Researcher: The target is azurin, from Pseudomonadota: MIRPSLVAGLLGLCSLPLWAAPPCSVDLEASDRIAYDRELIEVSRSCREFTVNLRHSGTQEKTRMGHNWVLVRAADLPAVHDSGLLGGFANGFVQPGDARVIAASRLLGGGESQAVTFAVSRLQPGEQYRFFCSFPGHGGLMQGRLRLVD

The starting antibody Fv, with chains H: and L: each numbered sequentially, is: VH: EVQLVESGGGVVQPGRSLRLSCAASGFTFSDYAMHWVRQAPGKGLEWVAVILILGFSKYYADSVKGRFTISRDNSKSTLYLQMNNLRAEDTAVYYCARDGWSYGDPGTSGFFSLAYWGQGTLVTVSS VL: QSVLTQPPSVSAAPGQKVTISCSGSSSNIGVEFVSWYQQLPGTAPKLLIYDNNERPSGIPDRFSGSKSGTSATLGITGLQTGDEADYYCGTFDSSSLSLVFGGGTKLTVL

Predicted starting complex, target first:
Amino acid sequence: MIRPSLVAGLLGLCSLPLWAAPPCSVDLEASDRIAYDRELIEVSRSCREFTVNLRHSGTQEKTRMGHNWVLVRAADLPAVHDSGLLGGFANGFVQPGDARVIAASRLLGGGESQAVTFAVSRLQPGEQYRFFCSFPGHGGLMQGRLRLVD
Amino acid sequence: EVQLVESGGGVVQPGRSLRLSCAASGFTFSDYAMHWVRQAPGKGLEWVAVILILGFSKYYADSVKGRFTISRDNSKSTLYLQMNNLRAEDTAVYYCARDGWSYGDPGTSGFFSLAYWGQGTLVTVSS
Amino acid sequence: QSVLTQPPSVSAAPGQKVTISCSGSSSNIGVEFVSWYQQLPGTAPKLLIYDNNERPSGIPDRFSGSKSGTSATLGITGLQTGDEADYYCGTFDSSSLSLVFGGGTKLTVL
């Protein structure tokens, strides 16, 4: 949303509130506490694309406290996490070409950021999605849900 | 004490099969990826295969793909290597090795280091 | 031939220092952790260094590891006759999605 202040009816022009379009992005923090700052991401069906703005708010280096954001169907999370270990650092602990991965960021170290954009058409109504950090040892602690909403 | 004991080596003719086993003790087997590494007589180390803790993610060196199958039985703490269609160039000592990284340890590195090795079992493929 | 290149042999006198190099690429040493293995004659390999420069419990501090760019180095000080062995570097290689080893270096203590 660009400017809710336009809404402020600062002119008294209109008694109706200015309706903001549903946001097609979210800010997501991953910290040295091995945690995201959200456990739920809601994606509006009205978005053609959705963007996750991932930020590593910590200070530890990528090789010790790396974080990414990997979106999968909930049923696929254990297998994608396991096989992702064989991606190594070079592939950000995601197997290259893994068809079960809907979207993924690169691996970030402290102070780094990345925007990850995916087509909302990749999501099916009624399907359960999860996001997680695939860095070794983080997946059980760093997970969340992602769902389509109106 | 961590122990890895390989068995099942022997002398076989080309085209035959062997199954190697590695009995593990002294650690929680299901927490670690497991590897096979081989060493031909007078030669260096050659990584053969890895299997991850769930037993579904398996990777092989190109030299053995399609012929060798790695598997594990976590309830028996045992790693296996099924070797089919053996060739003379498969002659080697075969080592079982434990990965250095424990699944679920976020503060530990050691990933793809081979922290513990068995003493090996010799496979000789000769006509 | 090996993805990782090591000199075939090195030698030094007892009490001296030696280094063993391991040259790789951006798909392996340049981005992944390096490990080093010692293989004494007639024995299985033993992990000597992991995570580029860490020593497992029981490995004396006269063994050290480092890496720079796409090359890694094993250092051994205070050489002893018992250090006579083959030494291998190892790392994950992202281009083949596999663990790779150097060809090995035979250390002779003269």

Every structure and binding outcome here is a prediction from a modelled interface, not a measurement.

Phenylalanine in place of H:Tyr103 and tryptophan in place of H:Phe111: good idea or bad idea?

Modeller: Bad idea; predicted binding drops sharply. In the starting design, our first reference, H:Tyr103 hydrogen-bonds to the target's Asp82, and H:Phe111 rests against Leu85 and Phe93. The mutant has no reliable pose, so the lost hydroxyl, the larger ring or both could be responsible.

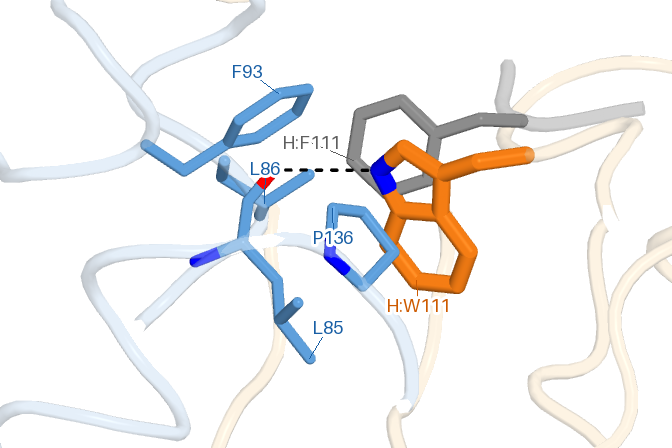
Tryptophan in place of H:Phe111 near Leu85, Leu86, Phe93 and Pro136, with the old side chain gray, the new orange and the target blue. The close-ups each come from a single predicted structure, whose polar contacts are dashed; the description keeps to bonds found in a majority of the models.

Researcher: Is phenylalanine in place of H:Trp101 favourable or unfavourable?

Modeller: Unfavourable, as modelled. Tryptophan in this CDR-H3 position spans the target's helical Leu85 and loop residues Pro136 and Gly137. Phenylalanine keeps only the loop contacts, so it is probably too small to bridge the two surfaces.

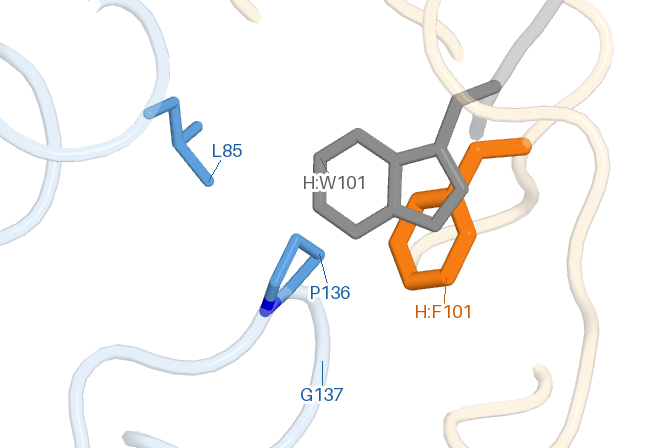
Phenylalanine in place of H:Trp101, beside Leu85, Pro136 and Gly137.

Researcher: Are threonine in place of H:Pro106, arginine in place of H:Thr108 and tyrosine in place of L:Phe92 neutral together?

Modeller: No, the predicted benefit is large, and this mutant becomes the reference. H:Thr108 had no lasting contact, whereas arginine hydrogen-bonds to the Thr63 backbone and lies against Phe89, Phe93, Phe135 and Pro136. Its long, flat-tipped cation plausibly suits those rings. H:Thr106 keeps the Ile34 contact and adds a backbone hydrogen bond to His138, while L:Tyr92 bonds to the Leu86 backbone. This mutant alone cannot apportion the credit.

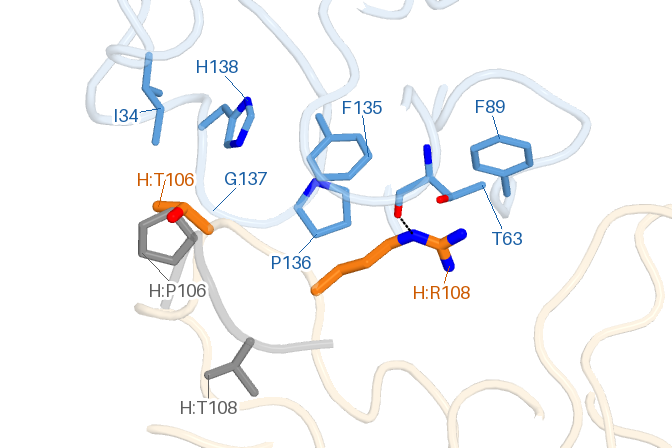
Arginine in place of H:Thr108 and threonine in place of H:Pro106 near Thr63, Phe135 and His138, with the old binder overlaid on the new pose.

Researcher: With tyrosine in place of H:Gly107, mutant and reference bind about equally. True or false?

Modeller: True in the prediction, so the reference stays. The backbone hydrogen bond to the target's Arg64 persists. The ring adds contact with Arg64 and Met65, apparently to little benefit.

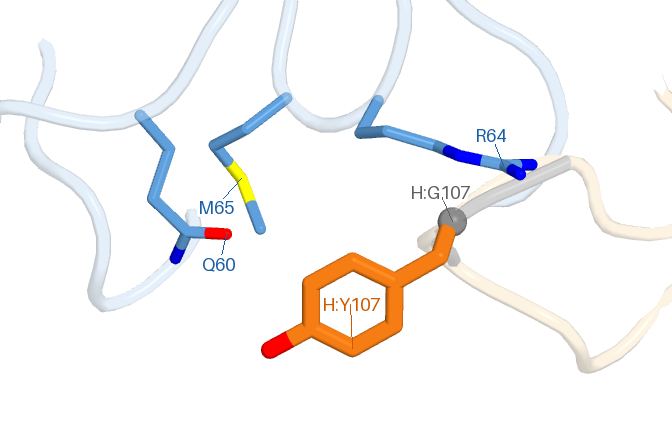
Tyrosine in place of H:Gly107, beside Gln60, Arg64 and Met65.

Researcher: Should I worry about threonine in place of L:Glu32, glycine in place of L:Ser94 and proline in place of L:Leu97?

Modeller: Yes, binding is predicted to worsen greatly. In the reference, L:Glu32 hydrogen-bonds to the backbone of Phe89 and Ala90, L:Ser94 grazes Ala90 and Asn91, and L:Leu97 meets Gly87. Glycine and proline might reshape CDR-L3, but with no dependable pose the cause stays open.

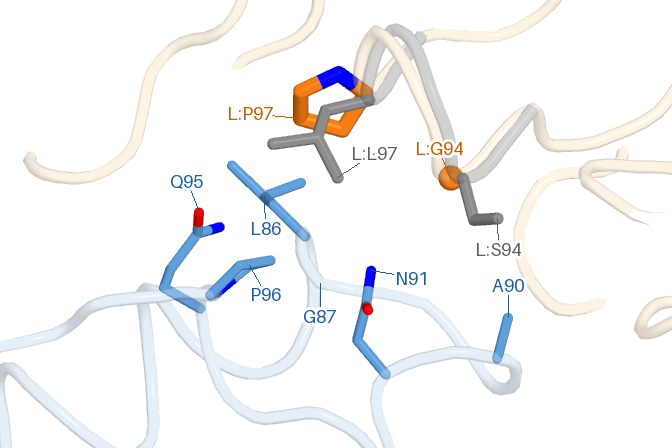
Proline in place of L:Leu97 and glycine in place of L:Ser94 near Gly87, Ala90 and Asn91, overlaid on the reference pose.

Researcher: Phenylalanine back in place of L:Tyr92: good idea or bad?

Modeller: Neither; predicted binding holds steady, and tyrosine stays. The hydrogen bond to the Leu86 backbone goes, but the ring still covers Gly88 and now meets Gly87. That suggests the earlier large gain came mainly from the CDR-H3 pair.

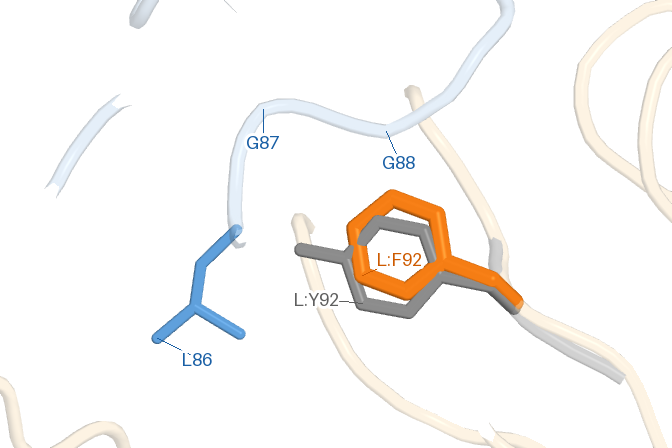
Phenylalanine in place of L:Tyr92, beside Leu86, Gly87 and Gly88.

Researcher: Are phenylalanine in place of H:Thr106 and tryptophan in place of H:Gly107 favourable or unfavourable?

Modeller: Neither; the pair looks neutral in the model and is not kept. H:Phe106 retains the Ile34 and His138 contacts and adds Gly137 and Leu141. H:Trp107 touches Gln60, Arg64 and Met65 but loses the backbone bond to Arg64. There seems to be room for bulk here, without reward.

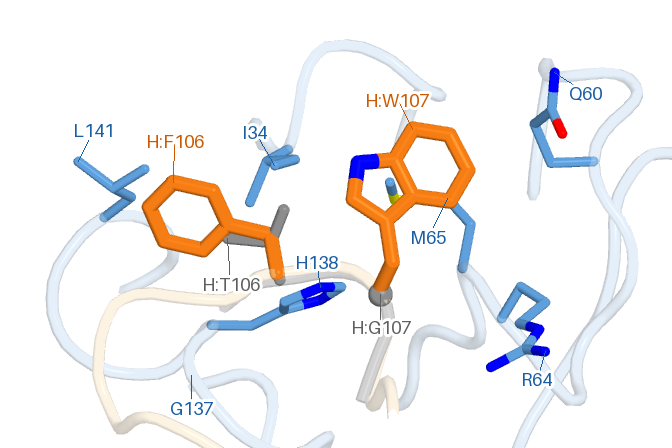
Phenylalanine in place of H:Thr106 and tryptophan in place of H:Gly107, near Ile34, Arg64, Met65 and His138.

Researcher: Is leucine in place of H:Phe111 a neutral change?

Modeller: No, it is predicted to be detrimental. Leucine still reaches Leu85 and Phe93 but loses Pro136. The hydrogen bonds from H:Gly107 to Arg64 and H:Arg108 to Thr63 also disappear, so this substitution may unsettle the surrounding loop.

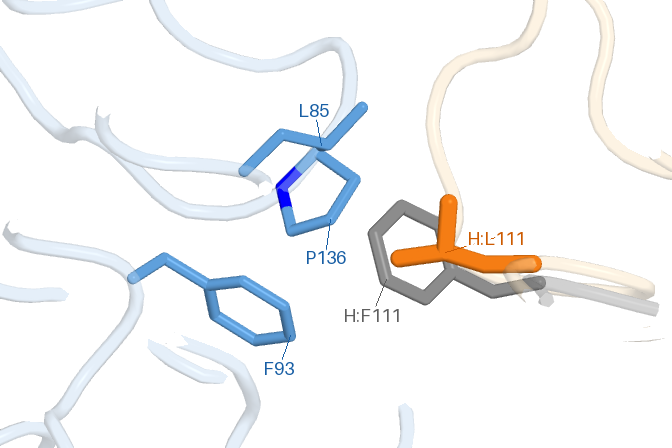
Leucine in place of H:Phe111, beside Leu85, Phe93 and Pro136.

Researcher: Lysine in place of H:Tyr59, asparagine in place of L:Asp51 and aspartate in place of L:Glu54 leave binding about the same. True or false?

Modeller: True, as computed, and the reference stands. Lysine loses tyrosine's hydrogen bond to Gln95 and only brushes Leu86. The L:Asp51 salt bridge to Arg64 goes, as does the faint L:Glu54 contact. These interactions may be dispensable, or offset by gains such as a backbone bond from L:Ser94 to Asn91.

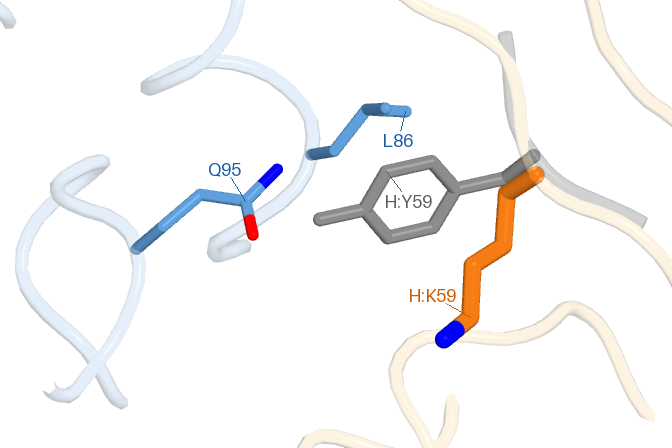
Lysine in place of H:Tyr59, beside Leu86 and Gln95.

Researcher: Might lysine in place of H:Arg108, leucine in place of H:Phe111 and lysine in place of L:Tyr92 hurt binding?

Modeller: Yes, binding is expected to weaken. H:Lys108 keeps the charge but lacks arginine's bond to the Thr63 backbone and its contacts with Phe89 and Phe93. H:Leu111 holds only Phe93, while L:Lys92 preserves tyrosine's contacts. The leucine is unfavourable by itself, so neither lysine can be singled out.

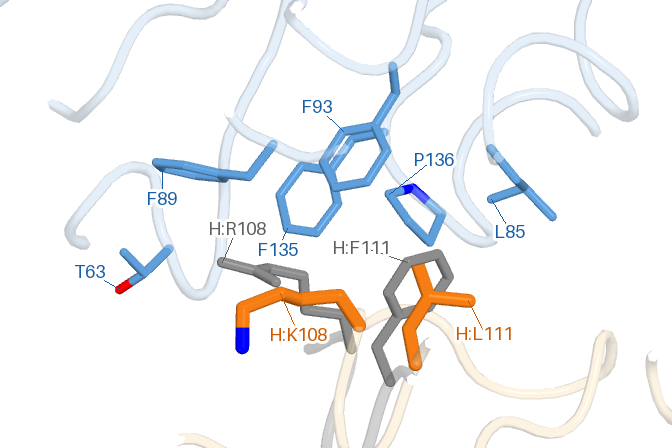
Lysine in place of H:Arg108 and leucine in place of H:Phe111, near Thr63, Leu85, Phe93 and Phe135.

Researcher: Serine in place of H:Leu52: good idea or bad?

Modeller: Good idea; predicted affinity rises, making this the reference. Leucine lay against the target's Asp82, Leu85 and Leu86. Serine gives up Leu85 but hydrogen-bonds to Asp82, as the backbones of H:Ile53 and H:Gly55 now do, although H:Ser57 lets go. A small polar residue probably lets CDR-H2 close around the carboxylate.

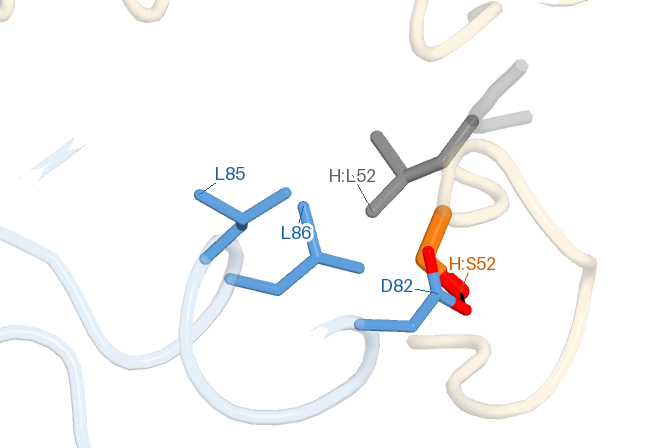
Serine in place of H:Leu52, beside Asp82, Leu85 and Leu86.

Researcher: Are valine in place of H:Ile51, isoleucine in place of H:Thr106 and glutamine in place of L:Ser94 favourable or unfavourable?

Modeller: Unfavourable in the prediction. H:Val51, like isoleucine, only skims Leu86. H:Ile106 trades Ile34 for Gly137, and L:Gln94 touches Ala90 but loses the backbone bond to Asn91. L:Glu32 also loses its bond to Ala90. Weaker hydrogen bonding to that target loop may contribute.

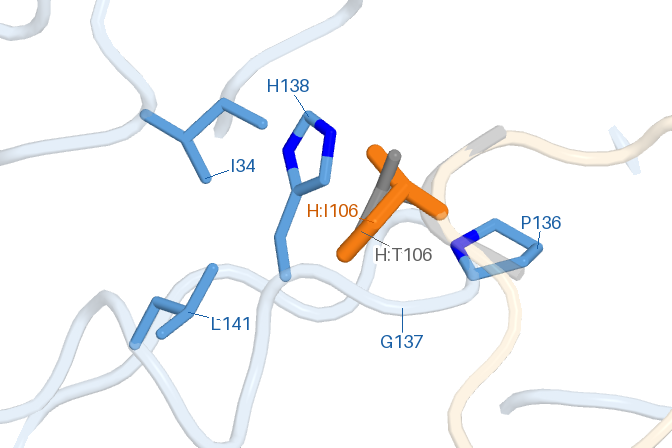
Isoleucine in place of H:Thr106, near Ile34, Gly137 and His138.

Researcher: Are isoleucine in place of H:Phe111 and aspartate in place of L:Glu32 neutral together?

Modeller: Yes, neutral as modelled, so neither is kept. Isoleucine holds Leu85 but loses Phe93, and the shorter aspartate no longer hydrogen-bonds to the Phe89 and Ala90 backbone. The contacts do not explain why this is tolerated when H:Leu111 was not.

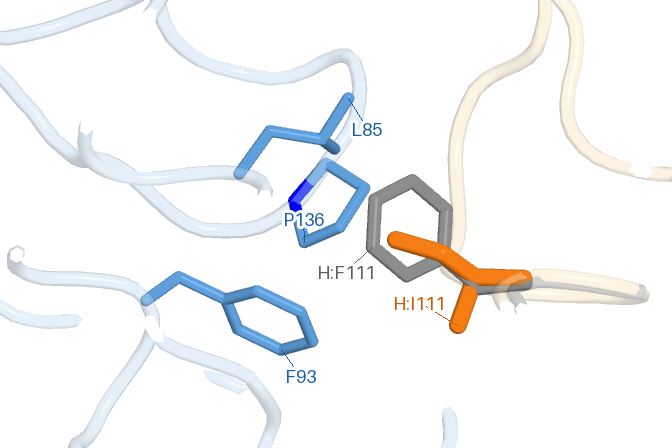
Isoleucine in place of H:Phe111, beside Leu85, Phe93 and Pro136.

Researcher: With alanine in place of H:Val50 and asparagine in place of L:Ser94, binding matches the reference. True or false?

Modeller: False; the mutant is predicted to bind worse. Alanine scarcely reaches Leu86, which valine nestled against. L:Asn94 meets Ala90 but loses the backbone bond to Asn91. Either loss could account for the decline.

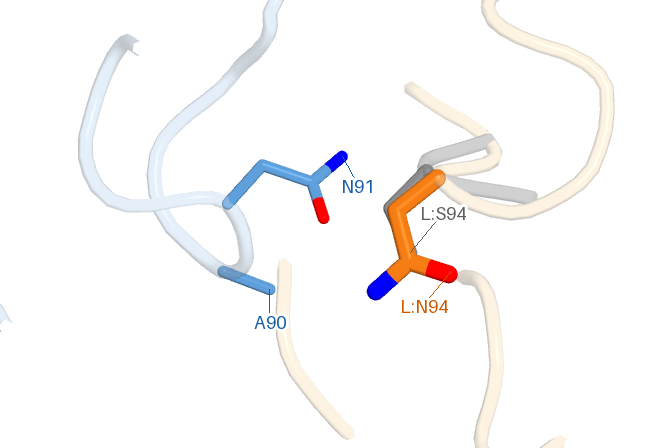
Asparagine in place of L:Ser94, beside Ala90 and Asn91.

Researcher: Should I worry about leucine in place of H:Ile53 and threonine in place of H:Phe56?

Modeller: No, they are expected to enhance binding, and both are kept. Each retains its backbone bond to Asp82, and H:Leu53 adds contact with Leu85. H:Thr56 stays against Ala79 and Asp82, and its hydroxyl allows hydrogen bonds to Asp82 and the Ala79 and Ser83 backbone that phenylalanine could not offer. Both may contribute.

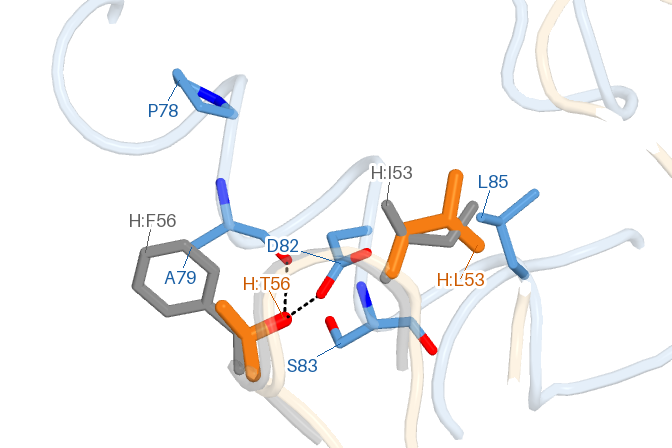
Threonine in place of H:Phe56 and leucine in place of H:Ile53, near Ala79, Asp82, Ser83 and Leu85.

Researcher: Which design is best overall?

Modeller: That last mutant, predicted to bind far better than the start. It carries H:Ser52, H:Leu53, H:Thr56, H:Thr106, H:Arg108 and L:Tyr92: VH: EVQLVESGGGVVQPGRSLRLSCAASGFTFSDYAMHWVRQAPGKGLEWVAVISLLGTSKYYADSVKGRFTISRDNSKSTLYLQMNNLRAEDTAVYYCARDGWSYGDTGRSGFFSLAYWGQGTLVTVSS VL: QSVLTQPPSVSAAPGQKVTISCSGSSSNIGVEFVSWYQQLPGTAPKLLIYDNNERPSGIPDRFSGSKSGTSATLGITGLQTGDEADYYCGTYDSSSLSLVFGGGTKLTVL

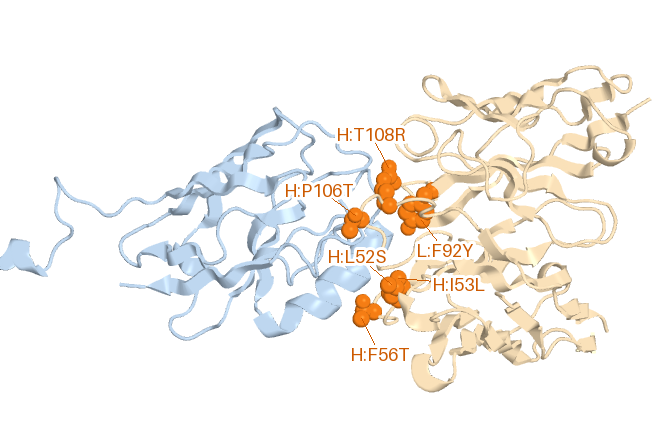
The final complex, with the target pale blue, the binder pale orange and side chains that differ from the start as orange spheres.

Researcher: What does this target want from a binder?

Modeller: The predictions favour small hydrogen-bond donors around the target's Asp82, supplied by H:Ser52, H:Thr56 and the CDR-H2 backbone. Neighbouring Leu85 and Leu86 suit hydrophobic cover from H:Val50, H:Leu53, H:Trp101, H:Phe111 and H:Phe112. The patch around Phe93, Phe135 and Pro136 appears to suit H:Arg108, which also bonds to the Thr63 backbone and arrived together with H:Thr106.

They argue against leucine at H:52 or H:111 and phenylalanine at H:101, while extra aromatic bulk at H:106 and H:107 brings no evident gain. Keeping H:Tyr103 and L:Ser94 looks prudent, though they changed only alongside other residues.